The binder, a nanobody, covers a largely helical surface of a gammaproteobacterial acylphosphatase and reaches onto an adjoining loop. On this surface, aromatic and aliphatic side chains lie among glutamines and glutamates. All structures and binding effects described here are computed, and none is measured.

Target sequence: MKKIQVKVNGKVQGVWFRQSTKQVAQELGIVGYAHNLPDSSVDVVAIGEEESIRQLIHFLEKGPELALVTGITISDYHGAGFTSFTTD

Starting binder sequence: QVQLQESGGGLVQAGGSLRLSCAASGNTKNIIISGWYRQAPGKEREFVAGIFRNGGTGYADSVKGRFTISRDNAKNTVYLQMNSLKPEDTAVYYCAVTSLERTVSRRNLSYWGQGTQVTVSS

Co-folded model of the target and the binder:
Amino acid sequence: MKKIQVKVNGKVQGVWFRQSTKQVAQELGIVGYAHNLPDSSVDVVAIGEEESIRQLIHFLEKGPELALVTGITISDYHGAGFTSFTTD
Amino acid sequence: QVQLQESGGGLVQAGGSLRLSCAASGNTKNIIISGWYRQAPGKEREFVAGIFRNGGTGYADSVKGRFTISRDNAKNTVYLQMNSLKPEDTAVYYCAVTSLERTVSRRNLSYWGQGTQVTVSS
Repeated sequence: MKKIQVKVNGKVQGVWFRQSTKQVAQELGIVGYAHNLPDSSVDVVAIGEEESIRQLIHFLEKGPELALVTGITISDYHGAGFTSFTTD
Repeated sequence: QVQLQESGGGLVQAGGSLRLSCAASGNTKNIIISGWYRQAPGKEREFVAGIFRNGGTGYADSVKGRFTISRDNAKNTVYLQMNSLKPEDTAVYYCAVTSLERTVSRRNLSYWGQGTQVTVSS
């Protein structure tokens, strides 16, 4: 299992971005969350198999059409586990 | 690969209705998100409506209550029923899908149609 935290910068806040991230994560068997941050970025925590995590990262680098992802920052996640993937 | 073909656009009076169709062909089994987007002249493309594989839907605030997205899995077709149309709904409407494929070289997660014009006269 791989545990990561991703900060997604750009024009990335909106119902469809977080909901699309949730749908992708659920299809890949990933648990965690996607939350809007006050600085207009999105905080994504993802726990799953390494291949699934790689595919989620590819999605986050592009986002849906209305998103403009200017960059992502990936770090190891050391916090509590999850039973599902949620959004705020 | 997925190919998308929109249809159903046209000219309609304000208050009228249109139904758009988006037929998907090719490798459609990995499609997890389908959606409609629109772009008016001089404006940015915007999200209109989306439907997930599990049946969940989402709508832009400007179309909630007037537009309904649906899907016919047997025909690999997604529909947008547009009611109570307004001149500000005038745009080219695009269908797009997100596919999750696990092959090593595959990086294309979304596919787009060519667009269909919707014009709402006052």

Numbering is sequential along each chain and follows no antibody scheme. Initially, the binder's CDR1 and CDR2 loops lie along the target helix spanning Trp16 to Glu27, CDR3 extends to target Leu28, Gln55 and Phe59, and the framework meets target Glu65 and Leu66. Each variant is made from, and compared with, the best binder so far, called the working design.

## Variant 1

In the model, Ile32→Val, Gly50→Ser and Leu100→Phe together appear to weaken binding. Binder Ile32 (CDR1) and Leu100 (CDR3) both rest against target Val24 and Glu27, while Gly50 (CDR2) grazes target Trp16. The variant cannot be placed reliably, and no single mutation can be blamed.

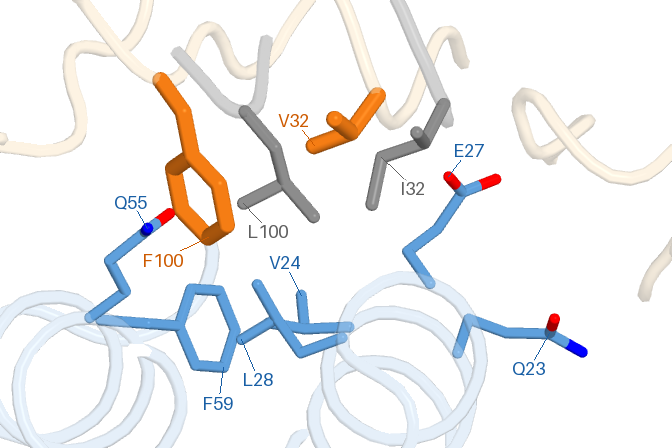
Leu100→Phe and Ile32→Val near target Val24, Glu27 and Leu28, with old side chains gray, new ones orange and target residues blue. Each close-up shows one of several predicted models, with close polar atoms joined by dashes; only those that persist from model to model count as bonds in the text.

## Variant 2

For Arg53→Tyr in CDR2, the predicted result is a loss of binding. The arginine forms a salt bridge with target Glu27, which neutral tyrosine cannot do. Loss of charge is a plausible cause, although the variant's binding geometry is uncertain.

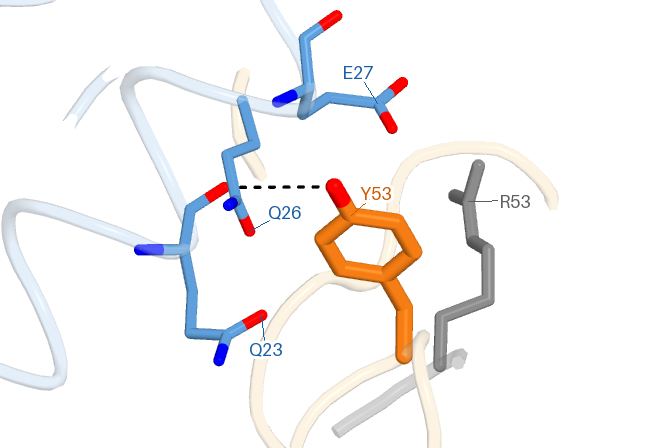
Arg53→Tyr beside target Gln23, Gln26 and Glu27.

## Variant 3

Following Ile32→Leu, predicted affinity decreases. Isoleucine fits against target Gln23, Val24 and Glu27, whereas leucine yields no dependable complex. Because the two are equal in size and similarly hydrophobic, the branching of the side chain probably matters.

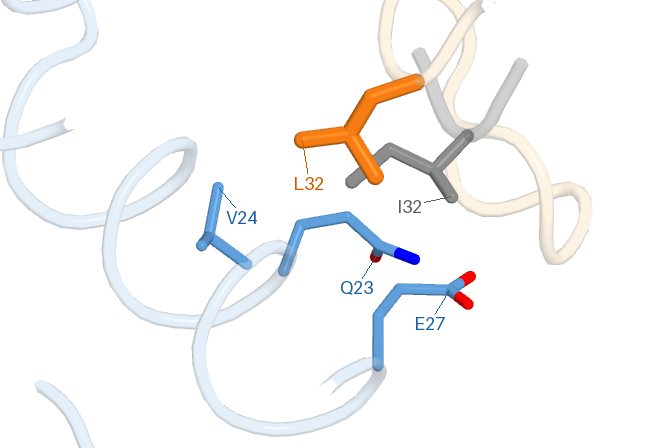
Ile32→Leu with target Gln23, Val24 and Glu27.

## Variant 4

The model estimates that Glu101→Tyr in CDR3 strengthens binding, and the mutation is kept. Both residues hydrogen-bond to target Gln55 through the backbone, and binder Ile32 and Ile33 lose contact with target Gln23, so the contacts do not explain the gain. Removing a negative charge near an acidic surface may contribute.

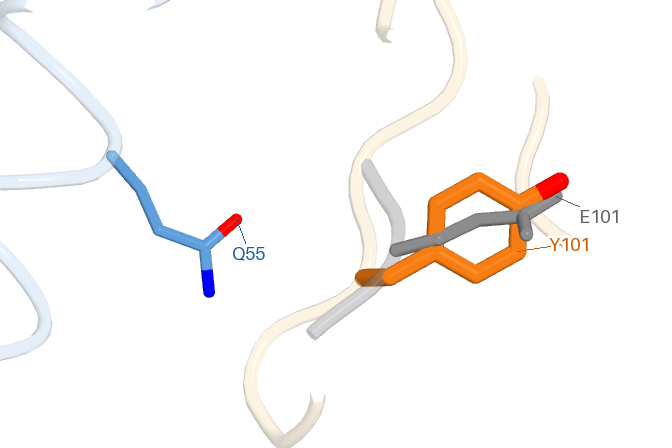
Glu101→Tyr next to target Gln55.

## Variant 5

Comparing Phe52→Leu with the working design, the prediction strongly favors the working design. The CDR2 phenylalanine lies across target Trp16, Gln19, Ser20 and Gln23, and the variant has no well-defined placement. In this sequence context, the smaller leucine may provide too little packing.

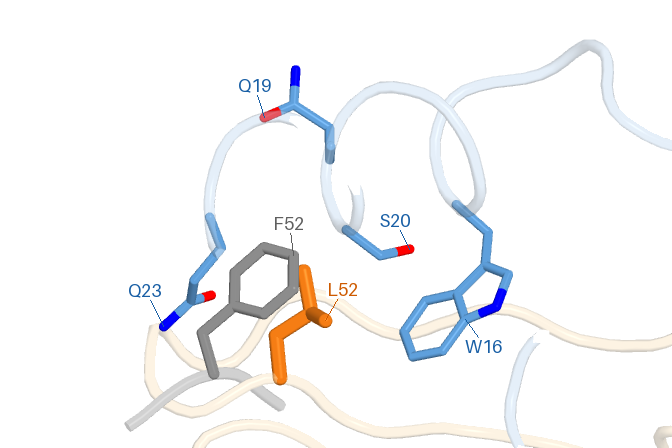
Phe52→Leu against target Trp16, Gln19, Ser20 and Gln23.

## Variant 6

The combination of Phe52→Leu, Thr98→Leu and Asn108→Leu looks like an improvement in the model, and all three carry forward. The binder shifts, with its Leu52 meeting the same target residues as the phenylalanine did. In CDR3, Leu98 keeps target Phe59 but leaves Pro64. Position 108, formerly just brushing target His58, now packs against Gln55 and forms a backbone hydrogen bond to it.

Binder Asn54 gains a backbone hydrogen bond to target Gln23, and binder Arg102 a salt bridge to target Glu27. The links from binder Glu44 to target Lys11 and from binder Tyr101 to target Gln55 disappear. One or both new CDR3 leucines apparently change what position 52 tolerates.

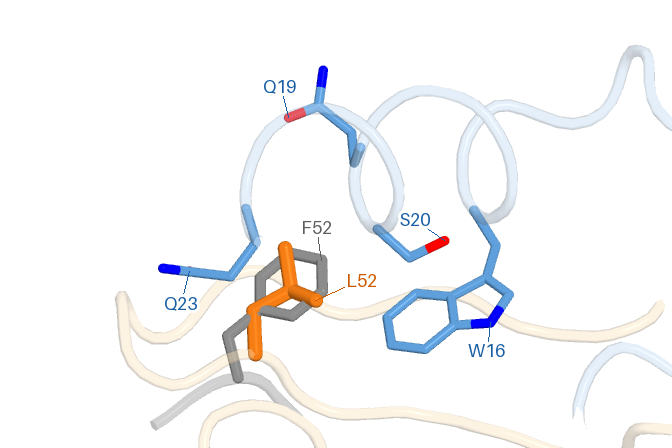
Phe52→Leu among target Trp16, Gln19, Ser20 and Gln23.

## Variant 7

As modelled, Ile32→Arg, Leu52→Ile and Arg107→Ser leave binding far weaker, with no trustworthy complex. Binder Arg107 (CDR3) only skims target Gln55. Likelier causes, though neither is isolated, are the long charged side chain where isoleucine met target Val24 and the altered branching beside target Trp16.

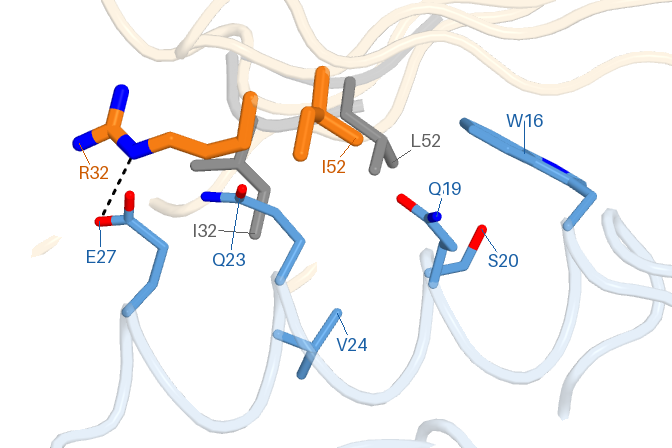
Leu52→Ile and Ile32→Arg with target Trp16, Gln23, Val24 and Glu27.

## Variant 8

For Leu100→Glu, the computed result is a large loss of binding. The leucine sits against target Glu27 and Leu28, and the variant's position is unresolved. A carboxylate here would probably sacrifice hydrophobic contact and repel Glu27.

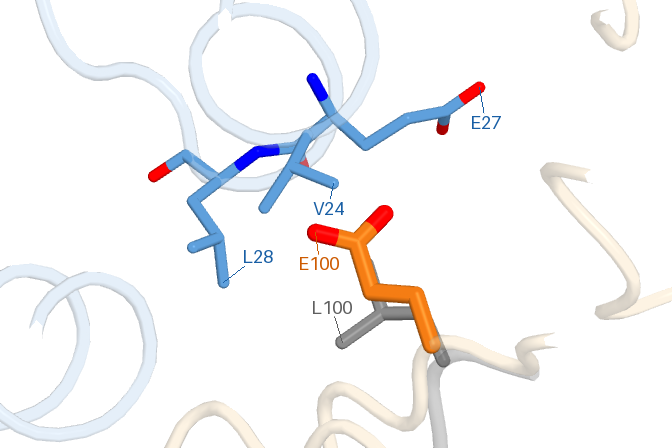
Leu100→Glu, superimposed on the earlier design's pose, near target Val24, Glu27 and Leu28.

## Variant 9

After Arg102→Lys in CDR3, predicted affinity is roughly maintained, and arginine stays. Lysine preserves the hydrogen bond to the backbone of target Glu27 but loses the salt bridge, which suggests that this particular bridge is dispensable.

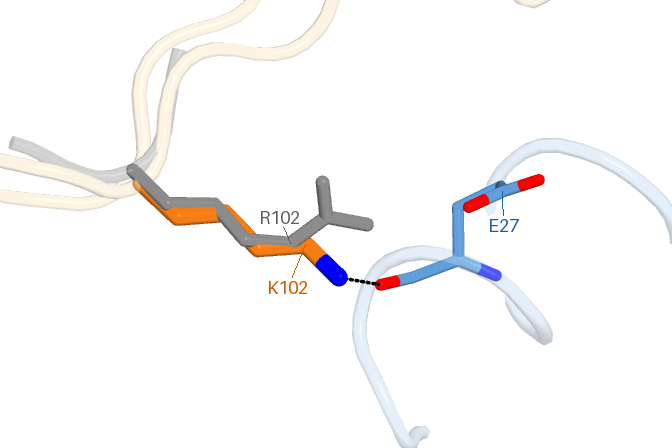
Arg102→Lys beside target Glu27.

## Variant 10

The model estimates that Leu52→Val, Arg53→Thr, Arg106→Pro and Leu108→Lys greatly diminish binding. The binder shifts, its Val52 no longer reaches target Gln19 or Ser20, and its Thr53 trades the Glu27 salt bridge for a hydrogen bond to target Gln23. In CDR3, position 106 moves from target Leu28, Glu49 and Ser52 to Gln55, while Lys108 leaves target Gln55 for the Gly63 backbone. The individual costs cannot be separated.

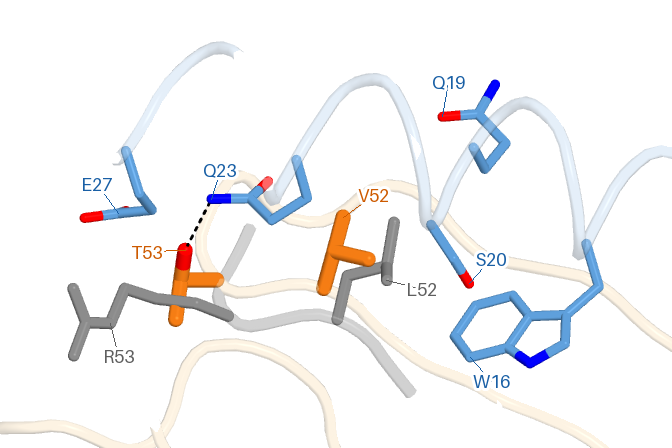
Leu52→Val and Arg53→Thr with target Trp16, Gln19, Ser20, Gln23 and Glu27.

## Variant 11

Set against the working design, Arg106→Pro alone has the advantage in predicted binding and is adopted. Arginine's salt bridge to target Glu49 and hydrogen bond to Ser52 give way to packing against Glu51 and Ser52, while contact with Leu28 persists. Proline may hold CDR3 in a favorable shape, a benefit not apparent in variant 10.

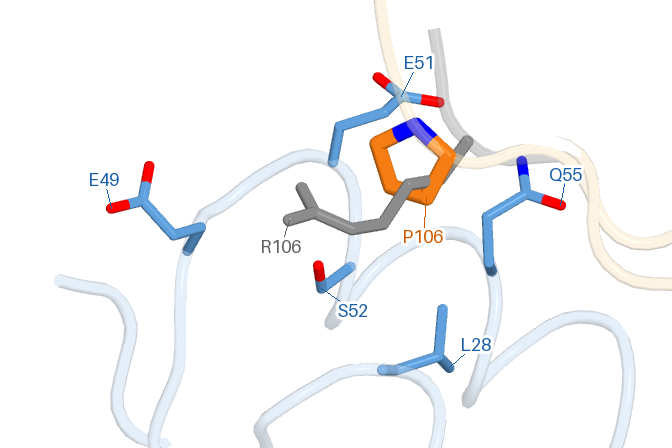
Arg106→Pro near target Leu28, Glu49, Glu51 and Ser52.

## Variant 12

With Asn30→Gly, Arg53→Lys and Val104→Pro, modelled binding looks essentially unchanged, and the set is not adopted. Binder positions 30 (CDR1) and 104 (CDR3) make no lasting target contact before or after, and Lys53 retains the salt bridge to target Glu27. Contacts gained and lost elsewhere may offset each other.

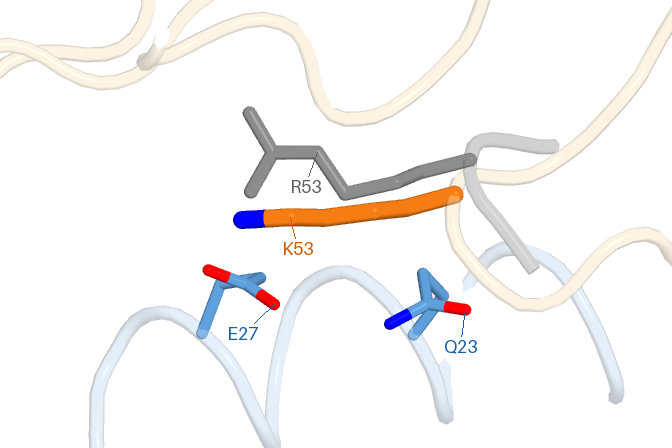
Arg53→Lys with target Gln23 and Glu27.

## Variant 13

In the model, Pro106→Leu appears to make a poorer binder. Leucine keeps proline's partners and adds backbone hydrogen bonds to target Glu51 and Gln55, but binder Ser105 and Trp112 lose their hold on target Glu51 and Leu66, respectively. Proline's rigidity may matter more than extra local contact.

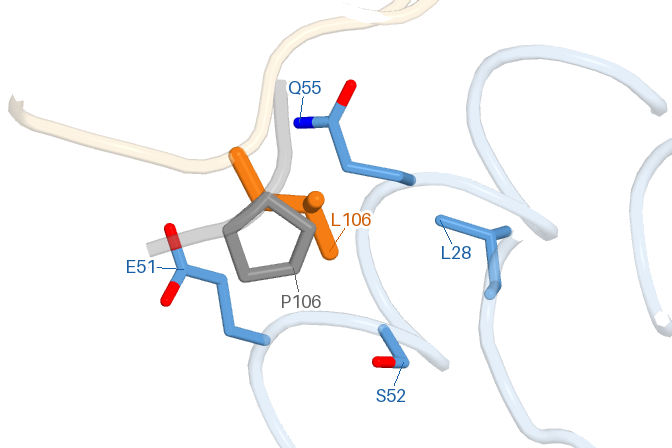
Pro106→Leu against target Leu28, Glu51, Ser52 and Gln55.

## Variant 14

For Ile32→Met, Gly50→Arg, Ile51→Phe and Ser105→Asn, the predicted result is a large loss of binding, without a reliable structure. Binder positions 50 and 51 lie at the edge of target Trp16, where added bulk may fit poorly. The contacts of binder Ile32 with target Val24 and of binder Ser105 with target Glu51 may also suffer.

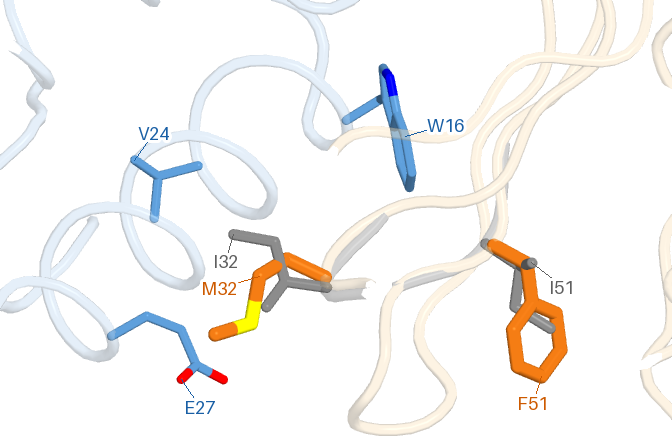
Ile32→Met and Ile51→Phe, superimposed on the earlier design's pose, near target Trp16, Val24 and Glu27.

## Variant 15

Following Arg107→Tyr, computed affinity falls. Either side chain makes only marginal contact with target Gln55, and binder Tyr37 moves from target Leu66 to Glu65. These changes offer no clear explanation.

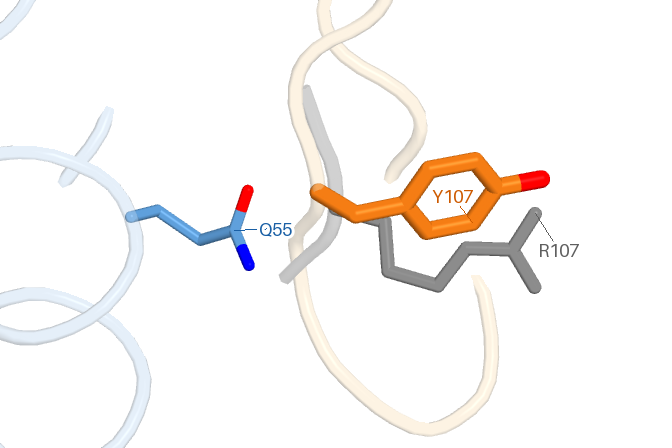
Arg107→Tyr beside target Gln55.

## Variant 16

The model estimates that Arg53→Lys alone leaves binding about the same, so the working design stands. Lysine gives up arginine's packing against target Glu27 but keeps the salt bridge, suggesting that charge is the main requirement.

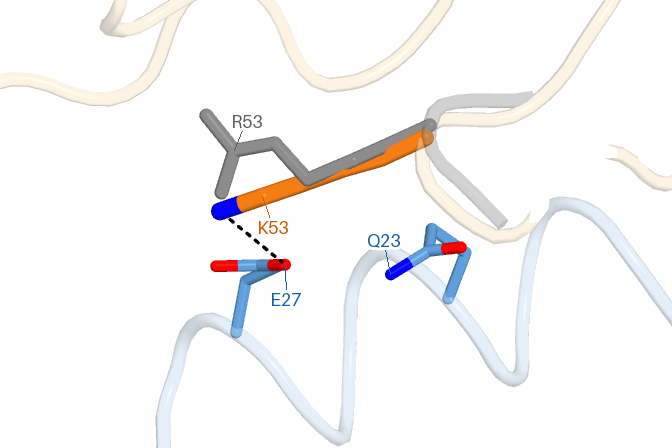
Arg53→Lys next to target Gln23 and Glu27.

## Variant 17

When Asn30→Gly, Arg53→Lys, Ser105→Thr and Ser110→Thr are compared with the working design, predicted binding favors the variant, and all four are kept. Binder Lys53 retains the bridge to target Glu27, and binder Ile32, Lys53 and Asn54 all gain contact with target Gln23. Thr105 (CDR3) meets target Glu51 as serine did, while binder positions 30 and 110 still lack stable contacts. Comparison with variant 12 points toward the threonines but isolates neither.

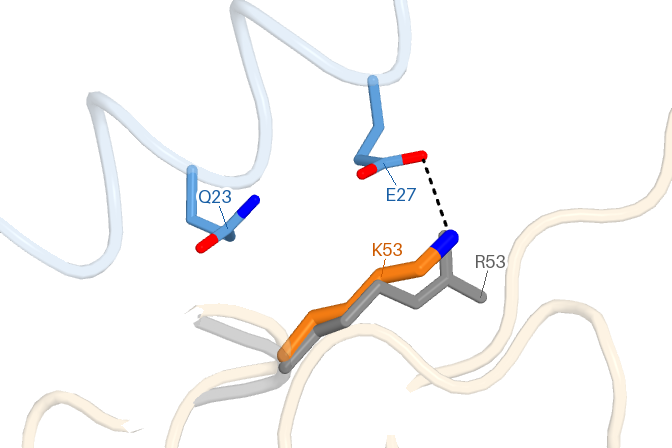
Arg53→Lys near target Gln23 and Glu27.

## Variant 18

Together, Ile51→Trp, Lys53→Asn and Pro106→Ser look like a large step backward in the model. Binder Asn53 hydrogen-bonds to target Gln23 and Glu27 but forms no salt bridge. Binder Ser106 loses proline's close fit with target Glu51 and Ser52, and position 51 still scarcely reaches target Trp16. Lost charge and lost rigidity may both contribute.

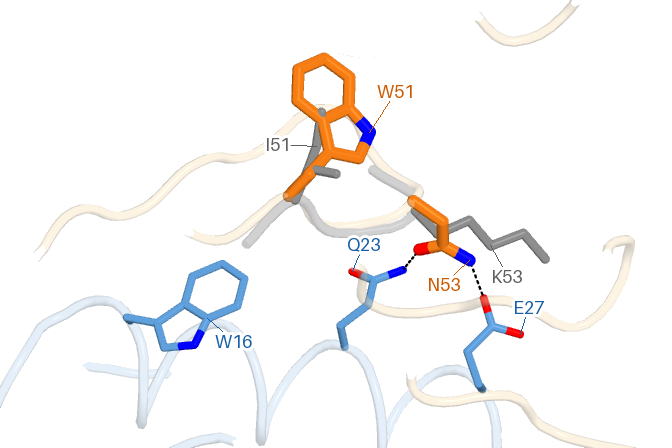
Lys53→Asn and Ile51→Trp with target Trp16, Gln23 and Glu27.

## Final design and target preferences

The best design is variant 17, which has a confidently modelled interface and is predicted to bind far better than the start. It carries Asn30→Gly, Phe52→Leu, Arg53→Lys, Thr98→Leu, Glu101→Tyr, Ser105→Thr, Arg106→Pro, Asn108→Leu and Ser110→Thr.

Final binder sequence: QVQLQESGGGLVQAGGSLRLSCAASGNTKGIIISGWYRQAPGKEREFVAGILKNGGTGYADSVKGRFTISRDNAKNTVYLQMNSLKPEDTAVYYCAVLSLYRTVTPRLLTYWGQGTQVTVSS

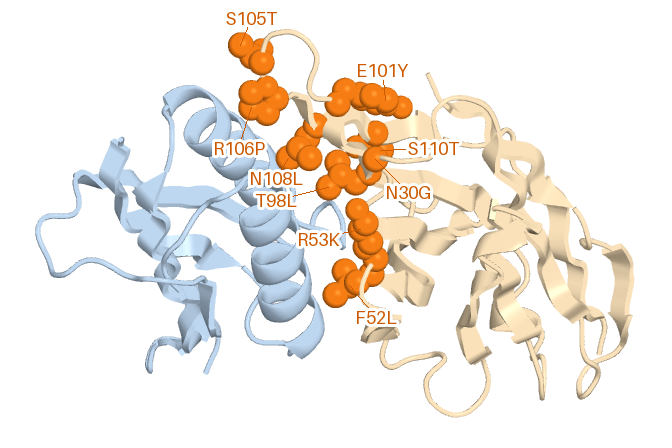
The final complex, with the target pale blue, the binder pale orange and side chains that differ from the start as orange spheres.

The predictions favor well-fitted hydrophobic side chains along the target helix from Trp16 to Leu28, supplied by binder Ile32, Ile33, Leu52 and Leu100. Leu52 is favored only in designs that also have binder Leu98 and Leu108, which meet target Phe59 and Gln55. Target Glu27 is best paired with arginine or lysine at binder position 53, while binder Asn54 hydrogen-bonds to target Gln23. In CDR3, proline is preferred at 106 and tyrosine over glutamate at 101. The binder's framework aromatics Tyr37, Phe47 and Trp112 cover the target loop from Pro64 to Leu66.

The predictions disfavor an acid at binder position 100, an uncharged residue at 53, leucine at 32 or 106, and tyrosine at 107. Added bulk at 50 and 51 and β-branched residues at 52 also appear unfavorable, although that evidence comes only from combined mutations.